Design review of a minibinder against SsrA-binding protein

This site on SsrA-binding protein from Candidatus Saccharibacteria poses a problem of mixed chemistry. Hydrophobic side chains on its strands and loops lie among lysines, an arginine and a glutamate, so a binder has to cover nonpolar surface while accommodating charged groups that are costly to strip of water. All structures and outcomes here are computed predictions, and none has been checked by experiment.

Target sequence: MVKKRPEPPSIVNRRAFYDYHVQTQNELTAGMVLSGAEVRAIRDGRANLKGAFVSVKNDELWLNNASLSLRASGPGNDITVDSRPRKLLASKKQISDLIKAKQSGLTIVPIKILAGGRYIKAVIAPAKGKKTYDKRQVLKKRAEMRDIRQADKLRRKATT

Starting minibinder, 70 residues: PPAEDLSREEIRALLASAAEFLGADGEGESLDDYTDSNLRSFLRQQLPGFDPDDDASFRAVLDRMREAAQ

Predicted structure:
Amino acid sequence: MVKKRPEPPSIVNRRAFYDYHVQTQNELTAGMVLSGAEVRAIRDGRANLKGAFVSVKNDELWLNNASLSLRASGPGNDITVDSRPRKLLASKKQISDLIKAKQSGLTIVPIKILAGGRYIKAVIAPAKGKKTYDKRQVLKKRAEMRDIRQADKLRRKATT
Amino acid sequence: PPAEDLSREEIRALLASAAEFLGADGEGESLDDYTDSNLRSFLRQQLPGFDPDDDASFRAVLDRMREAAQ
Repeated sequence: MVKKRPEPPSIVNRRAFYDYHVQTQNELTAGMVLSGAEVRAIRDGRANLKGAFVSVKNDELWLNNASLSLRASGPGNDITVDSRPRKLLASKKQISDLIKAKQSGLTIVPIKILAGGRYIKAVIAPAKGKKTYDKRQVLKKRAEMRDIRQADKLRRKATT
Repeated sequence: PPAEDLSREEIRALLASAAEFLGADGEGESLDDYTDSNLRSFLRQQLPGFDPDDDASFRAVLDRMREAAQ
């Protein structure tokens, strides 16, 4: 019997392939630390990965700027958008490989979130920004990374 | 709850869950492949009411999981 493969539930970051040369050969699948409401949001497809990125701090992986629309129980099914950083779980070797990639000047981007399994997983990969040959554009990107970190910290304070 | 309150079945269920939850690509299935921070986060998520920041409780659960894995 030919088994028709259903498309697995996932939330794809389509901007990753438009904005970056993604090293698909070096992608990895990481666990995500999520609340029950966040799991439900992801399984319902209420997530936005536009502009999301993965940072490494103290040998921990953090998915930043991923927006989840959380539905509260109660009257009116109120919706709150939450883009706080979320911890990703990976092996020591995988974290070390990602640290080396960042040291070589690569960015780590989420490719998709796998929503169909028992546990929600994030597929992430090292990537290099697509750019013209413009040195000013490279320096602008470095400043942009710093601004994203500062804006993310300010946004976290505003949303807590 | 303290590590001694967990049954043998609960410890083996934790071990199976760790392989599925933490094992990103199927290789390196030993608990030693993961940082303590990741293992604390895993246990916090899997065991309601467990405080993995209590190092004695954390170490005790890990020791039981390692013993069960052998």

In the starting model, the binder's first helix presents Ser17, Glu20, Phe21 and Leu22 to target Leu89, Arg118, Tyr119 and Lys121. The following loop runs along target Ala90 to Lys92, and the second helix reaches target Glu60, Lys87 and Leu89. Each round mutates the baseline, meaning the best design so far, and is judged against it.

Round 1 combines Leu22→Val, Asp33→Ala, Thr35→Ile and Gln45→Leu, and the modelled interaction gets much weaker. In the baseline, binder Leu22 rests on target Leu89, Asp33 and Thr35 meet target Lys92, and Gln45 grazes target Met32 to Leu34. The variant cannot be placed reliably, so its contacts are unknown and no single mutation can be blamed. The starting design stays.

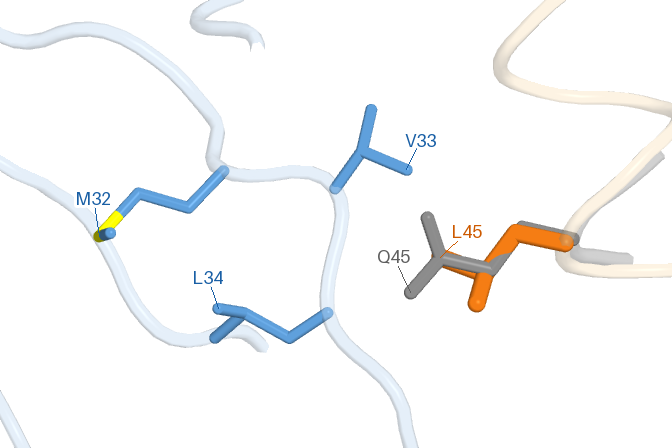
Gln45→Leu near target Met32, Val33 and Leu34, overlaid on the baseline pose, with the old side chain gray, the new one orange and target residues blue. In every panel, a dashed line is a polar contact in that particular model; some don't hold up in repeat predictions, and the text doesn't count them.

Round 2 tries Asn38→Val in the second helix, which strengthens the modelled interaction. The asparagine lies against target Leu89 and hydrogen-bonds to the backbone of target Ala90. Valine gives up that bond and keeps the Leu89 contact. A compact nonpolar side chain probably suits this spot better than an amide, whose hydrogen bond may not repay the cost of leaving water. Val38 enters the baseline.

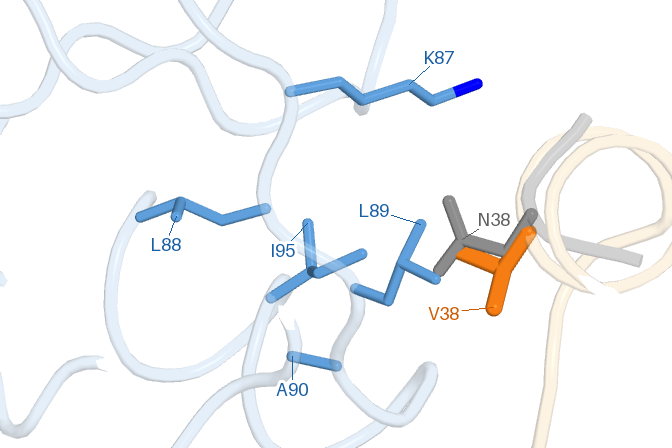
Asn38→Val beside target Lys87, Leu89 and Ala90.

Round 3 makes Glu20→Gln, Phe21→Tyr, Val38→Leu and Gln45→Ile, leaving the modelled interaction far weaker. Beforehand, binder Glu20 forms a salt bridge with target Arg118, Phe21 and Val38 cover target Leu89, and Gln45 hydrogen-bonds to the backbone of target Leu34. Lost charge or crowding around Leu89 could be responsible, but the variant's position is too uncertain to tell. None of these mutations is kept.

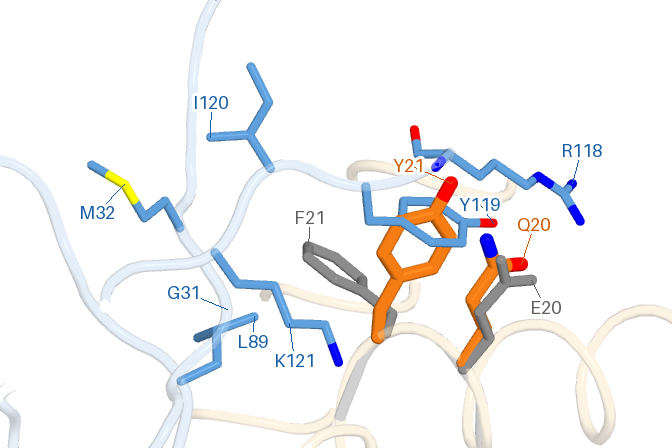
Phe21→Tyr and Glu20→Gln, overlaid on the baseline pose, with target Leu89, Arg118, Tyr119 and Lys121.

With Ser17→Glu in round 4, the modelled interaction is about the same. Both side chains hydrogen-bond from the first helix to target Tyr119. The glutamate also forms a salt bridge with target Arg118, while binder Glu20 loses its own. One acid seems simply to replace another as the arginine's partner, and Ser17 stays.

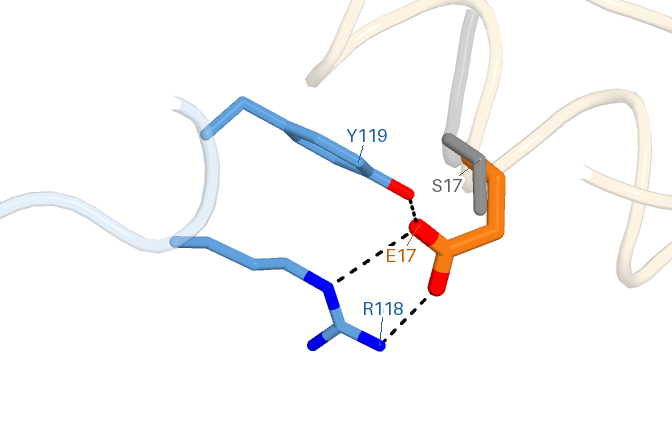
Ser17→Glu with target Arg118 and Tyr119.

Round 5 brings together Ala24→Met, Tyr34→Thr, Ser37→Arg and Gln45→Arg, and the modelled interaction weakens sharply. In the baseline, binder Ala24 is peripheral, Tyr34 lies over target Ala90 and Ser91, Ser37 hydrogen-bonds to target Glu60 and Lys87, and Gln45 bonds to the target backbone. No dependable arrangement emerges for the variant, so the effects cannot be separated. The set is dropped.

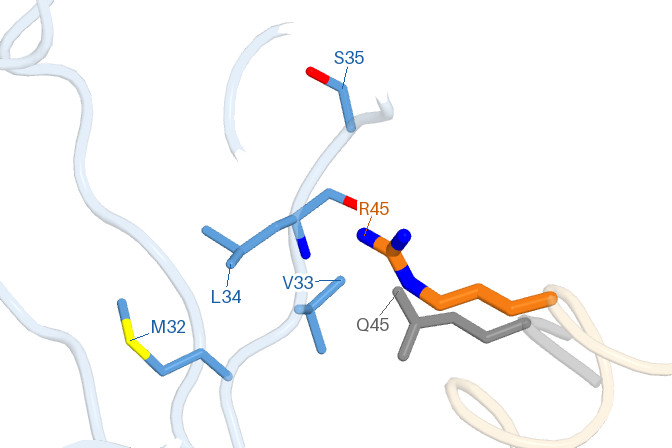
Gln45→Arg, overlaid on the baseline pose, near target Met32, Val33, Leu34 and Ser35.

Round 6 tests Ser37→Arg alone, and the modelled interaction is again much weaker. Serine sits in the second helix close against target Glu60 and Lys87, whereas the arginine variant has no trustworthy placement. Although arginine could in principle pair with Glu60, it is probably too long here, and it brings positive charge toward Lys87. This mutation would be enough to account for round 5, without clearing the others made there. Ser37 remains.

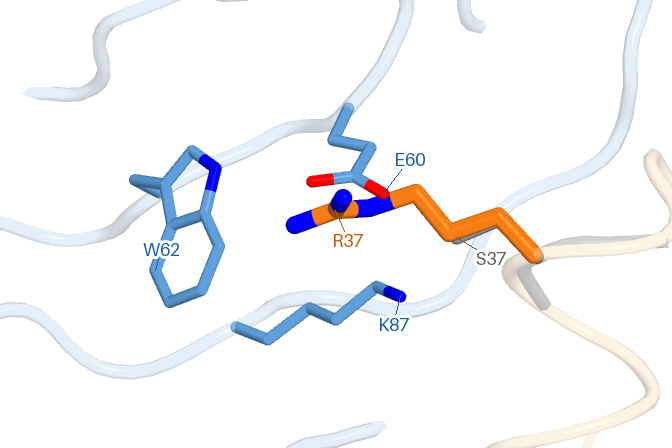
Ser37→Arg, overlaid on the baseline pose, with target Glu60, Trp62 and Lys87.

In round 7, Glu20→Lys makes the modelled interaction weaker. The lysine still lies against target Tyr119 and keeps the backbone hydrogen bond to target Lys121, but the salt bridge and packing with target Arg118 disappear. The likely cause is that a charge complementary to the arginine becomes one that repels it. The baseline keeps Glu20.

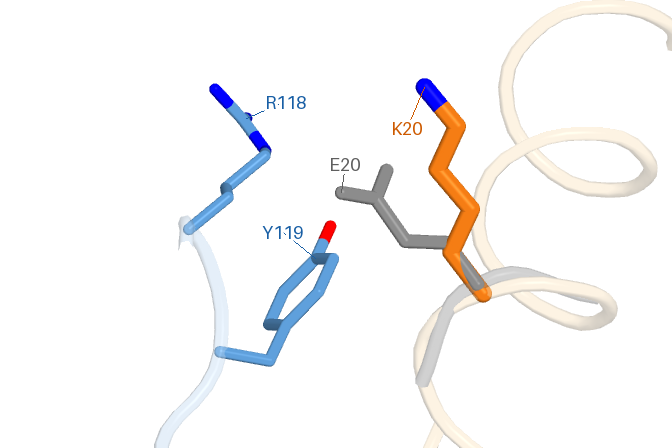
Glu20→Lys with target Arg118 and Tyr119.

Round 8 introduces Ser17→Tyr, and the modelled interaction gets weaker. The serine's hydrogen bond to target Tyr119 gives way to glancing contact with Tyr119 and Arg118, and binder Glu20 loses its salt bridge. Unlike in round 4, nothing replaces that bridge, which may explain the different outcomes. The tyrosine is not adopted.

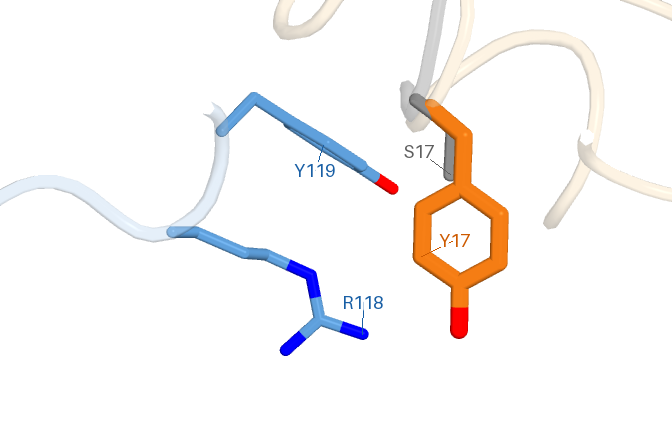
Ser17→Tyr beside target Arg118 and Tyr119.

Glu20→Lys, Glu27→Pro, Asp32→Lys and Ser41→Ala make up round 9, where the modelled interaction becomes far weaker. In the baseline, binder Glu20 pairs with target Arg118, Asp32 makes a backbone hydrogen bond to target Lys92, Ser41 bonds to target Lys87, and Glu27 has no consistent partner. The variant settles into no reliable position. Its charge reversals plausibly oppose this basic surface, though only Glu20→Lys has been tested alone. All are discarded.

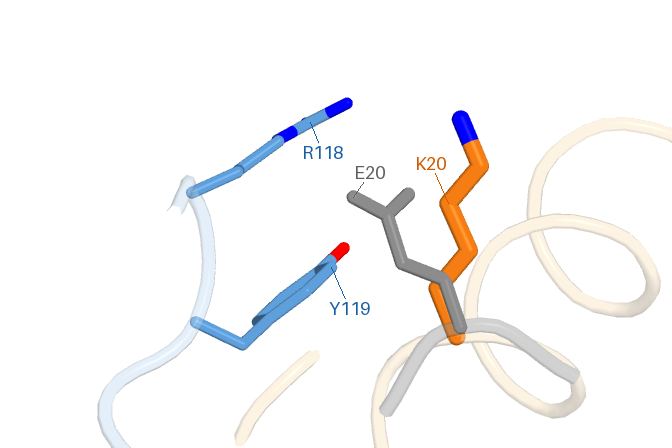
Glu20→Lys near target Arg118 and Tyr119.

Round 10 tries Ser37→Gln, which weakens the modelled interaction. Glutamine still touches target Glu60 but loses the serine's hydrogen bonds to Glu60 and Lys87. Together with the arginine result, this suggests that polarity is insufficient and that the side chain must also be short. The serine is retained.

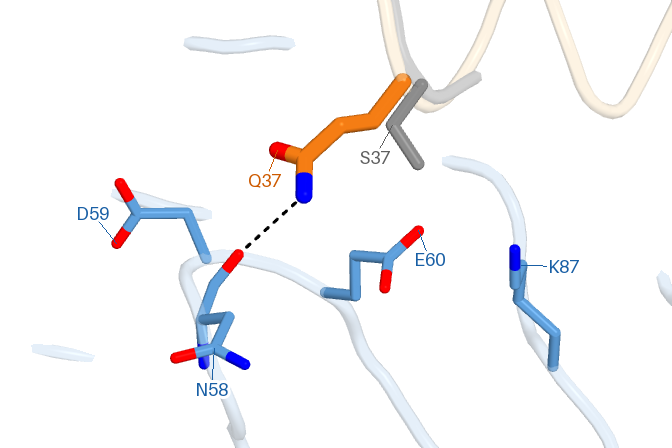
Ser37→Gln with target Asn58, Asp59, Glu60 and Lys87.

In round 11, Phe21→Met in the first helix makes the modelled interaction stronger. Methionine keeps the packing against target Leu89 and Tyr119 and the backbone hydrogen bond to target Lys121, while losing the ring's contact with target Gly31. The contacts alone do not explain the gain, though a flexible nonpolar chain may fit more comfortably than a rigid ring. Met21 joins Val38 in the baseline.

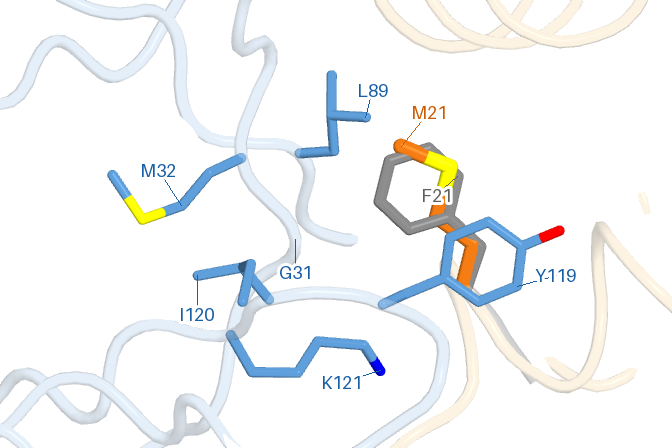
Phe21→Met among target Gly31, Leu89, Tyr119 and Lys121.

Round 12 combines Leu22→Phe, Asp25→Tyr, Glu27→Asp and Asp32→Asn, and the modelled interaction gets much weaker. Binder Phe22 still meets target Leu89, and Asn32 keeps the backbone bond to target Lys92, but positions 25 and 27 lose their faint contacts. Elsewhere, binder Ala24 and Ser37 stop packing against target Thr29 and Glu60 respectively, while Gln46 settles against target Tyr119. A bulkier residue 22 might shift the binder, but these modest changes do not clearly explain so large a loss. The baseline stands.

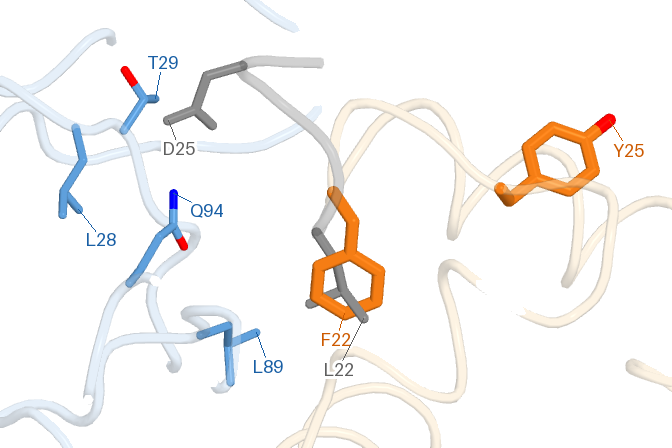
Leu22→Phe and Asp25→Tyr with target Leu28, Thr29, Leu89 and Gln94.

Round 13, Glu27→Thr, leaves the modelled interaction essentially unchanged. This loop glutamate only brushes target Ser91, Lys93 and Gln94, and threonine makes no lasting contact, so those touches appear to contribute little. Glu27 stays.

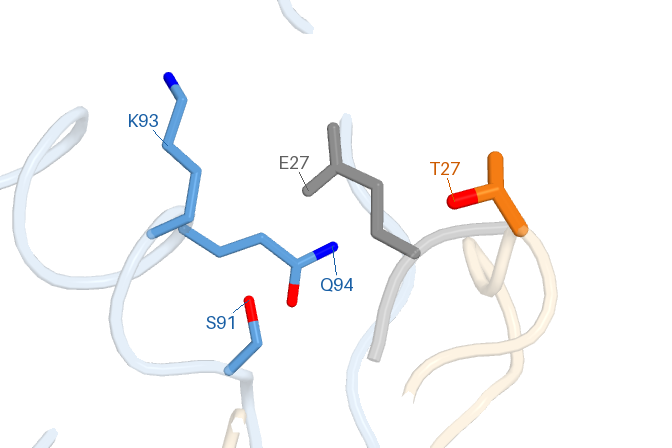
Glu27→Thr near target Ser91, Lys93 and Gln94.

After Glu67→Arg in round 14, the modelled interaction holds steady. The position lies in the third helix, where neither side chain engages the target. Binder Ala24 loses its packing against target Thr29 at no evident cost. The mutation is not carried forward.

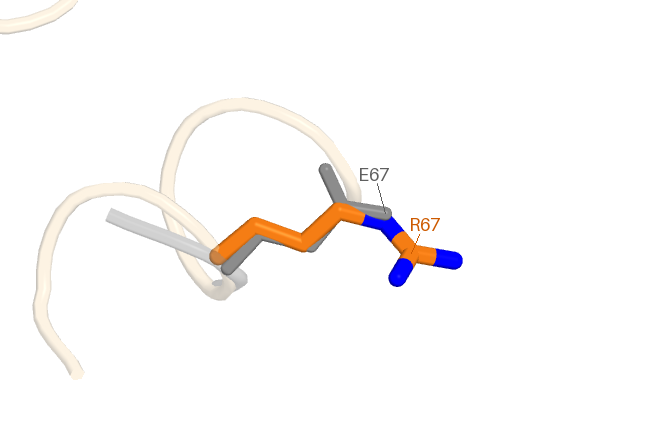
Glu67→Arg, with no target residue close enough to be drawn.

Round 15 makes Met21→Phe, Tyr34→Phe, Gln45→Val and Gln46→Asn, and the modelled interaction stays about level. Binder Phe21 adds contact with target Gly31 and Met32, and Phe34 covers target Ala90 and Ser91 as tyrosine does. Val45 trades the bond to the target Leu34 backbone for a light touch on Val33. Asn46 keeps a hydrogen bond to target Tyr119 and also packs against it, while binder Ser41 gains contact with target Leu89. Since round 11 favors methionine, the other mutations may be offsetting its removal. The baseline is unchanged.

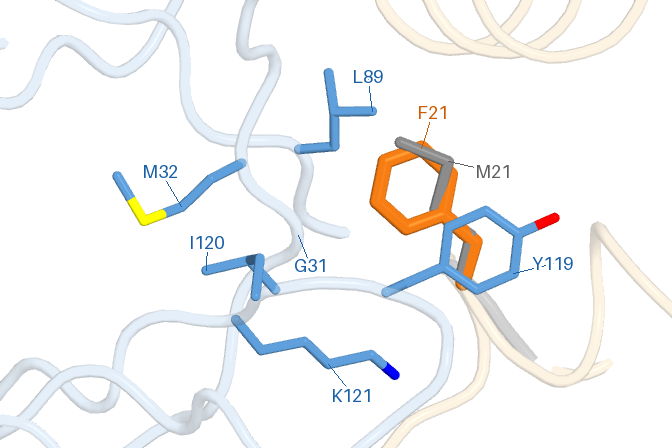
Met21→Phe among target Gly31, Met32, Leu89, Tyr119 and Lys121.

In round 16, Thr35→Ser makes no appreciable difference to the modelled interaction. Without the methyl group, this loop residue goes from resting on target Lys92 to skimming it, and binder Ala24 again leaves target Thr29. Neither packing contact seems essential. The baseline keeps threonine.

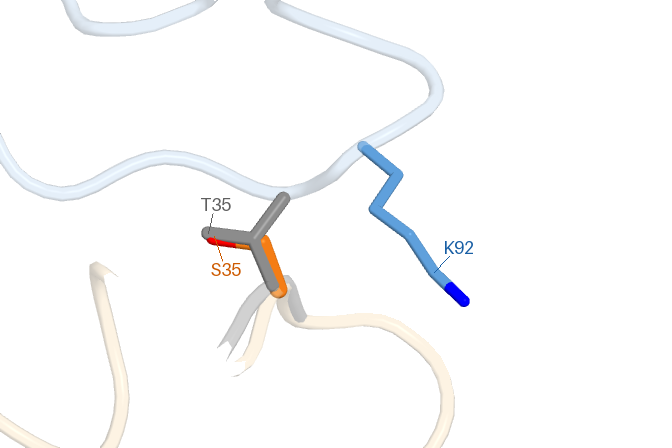
Thr35→Ser beside target Lys92.

Round 17 tries Glu27→Ala, and the modelled interaction is much as before. Of the glutamate's faint contacts with target Ser91, Lys93 and Gln94, alanine retains only the last. As in round 13, the side chain appears dispensable, and the baseline does not move.

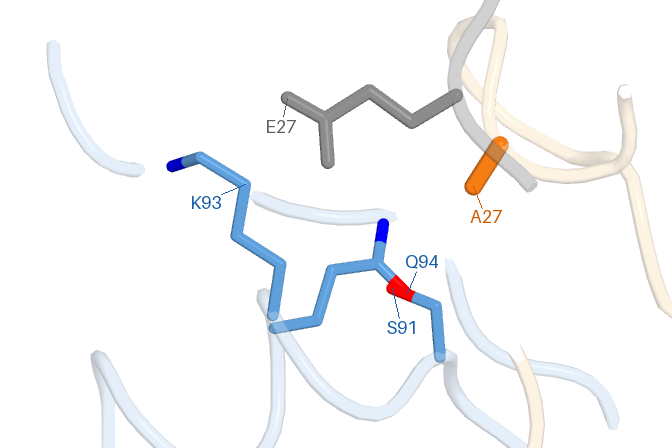
Glu27→Ala near target Ser91, Lys93 and Gln94.

Round 18 combines Tyr34→Phe, Thr35→Ser, Gln45→Val and Gln46→Asn, and the modelled interaction gets stronger. Binder Phe34 preserves the packing on target Ala90 and Ser91, Ser35 loosens against target Lys92, and Val45 gives up the bond to target Leu34 and grazes Val33. Asn46 adds packing to its hydrogen bond with target Tyr119, and binder Ser17 gains a hydrogen bond to target Arg118. The result fits the idea that the mutations shared with round 15 give a benefit that is masked there by losing Met21, but no single one can be credited. All four are kept.

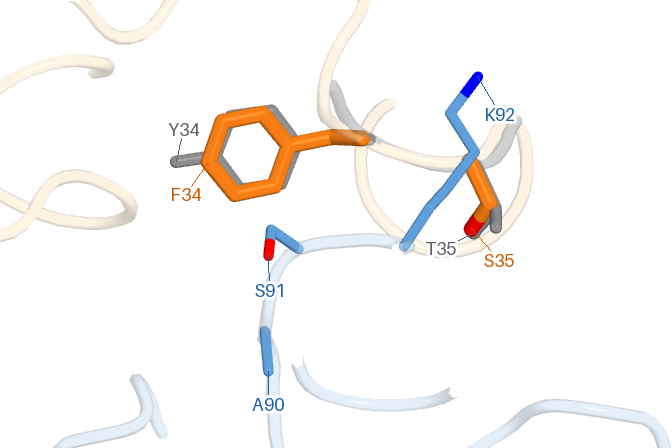
Tyr34→Phe and Thr35→Ser with target Ala90, Ser91 and Lys92.

The round 18 design is the best overall. It carries Phe21→Met, Tyr34→Phe, Thr35→Ser, Asn38→Val, Gln45→Val and Gln46→Asn. Its modelled interaction is far stronger than that of the starting design, and its interface is predicted with confidence.

Final sequence: PPAEDLSREEIRALLASAAEMLGADGEGESLDDFSDSVLRSFLRVNLPGFDPDDDASFRAVLDRMREAAQ

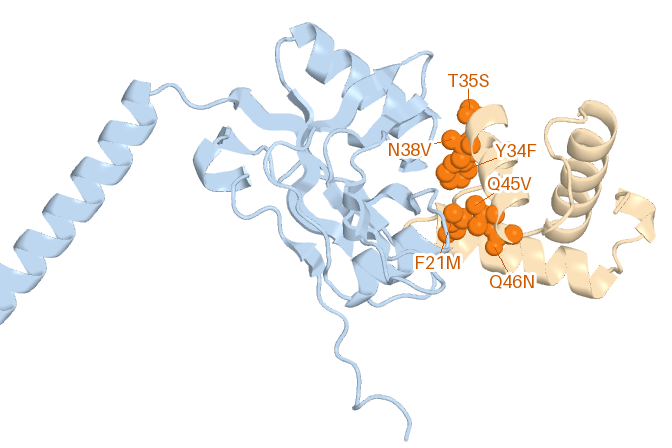
The whole final complex, with the target pale blue, the binder pale orange and side chains that differ from the start as orange spheres.

The predictions favor a binder that covers target Leu89 with nonpolar side chains of moderate size, here Met21, Leu22 and Val38, with direct support for the choices at 21 and 38. Around that patch, they favor an acid at binder position 20 to pair with target Arg118, and a small hydrogen-bonding serine at 37 to meet target Glu60 and Lys87. The best model also has Ser17 bonded to target Arg118, Ser41 to target Lys87 and the backbone of binder residues 32 and 33 to target Lys92, with an aromatic ring at 34 over target Ala90 and Ser91 and Asn46 against target Tyr119. The separate worth of these contacts is untested.

The predictions argue against long side chains at binder position 37, a positive charge at 20 and a bulky ring at 17. Larger residues around target Leu89 deserve caution, though most of that evidence comes from combined mutations. The single substitutions tried at binder positions 27, 35 and 67 make little predicted difference.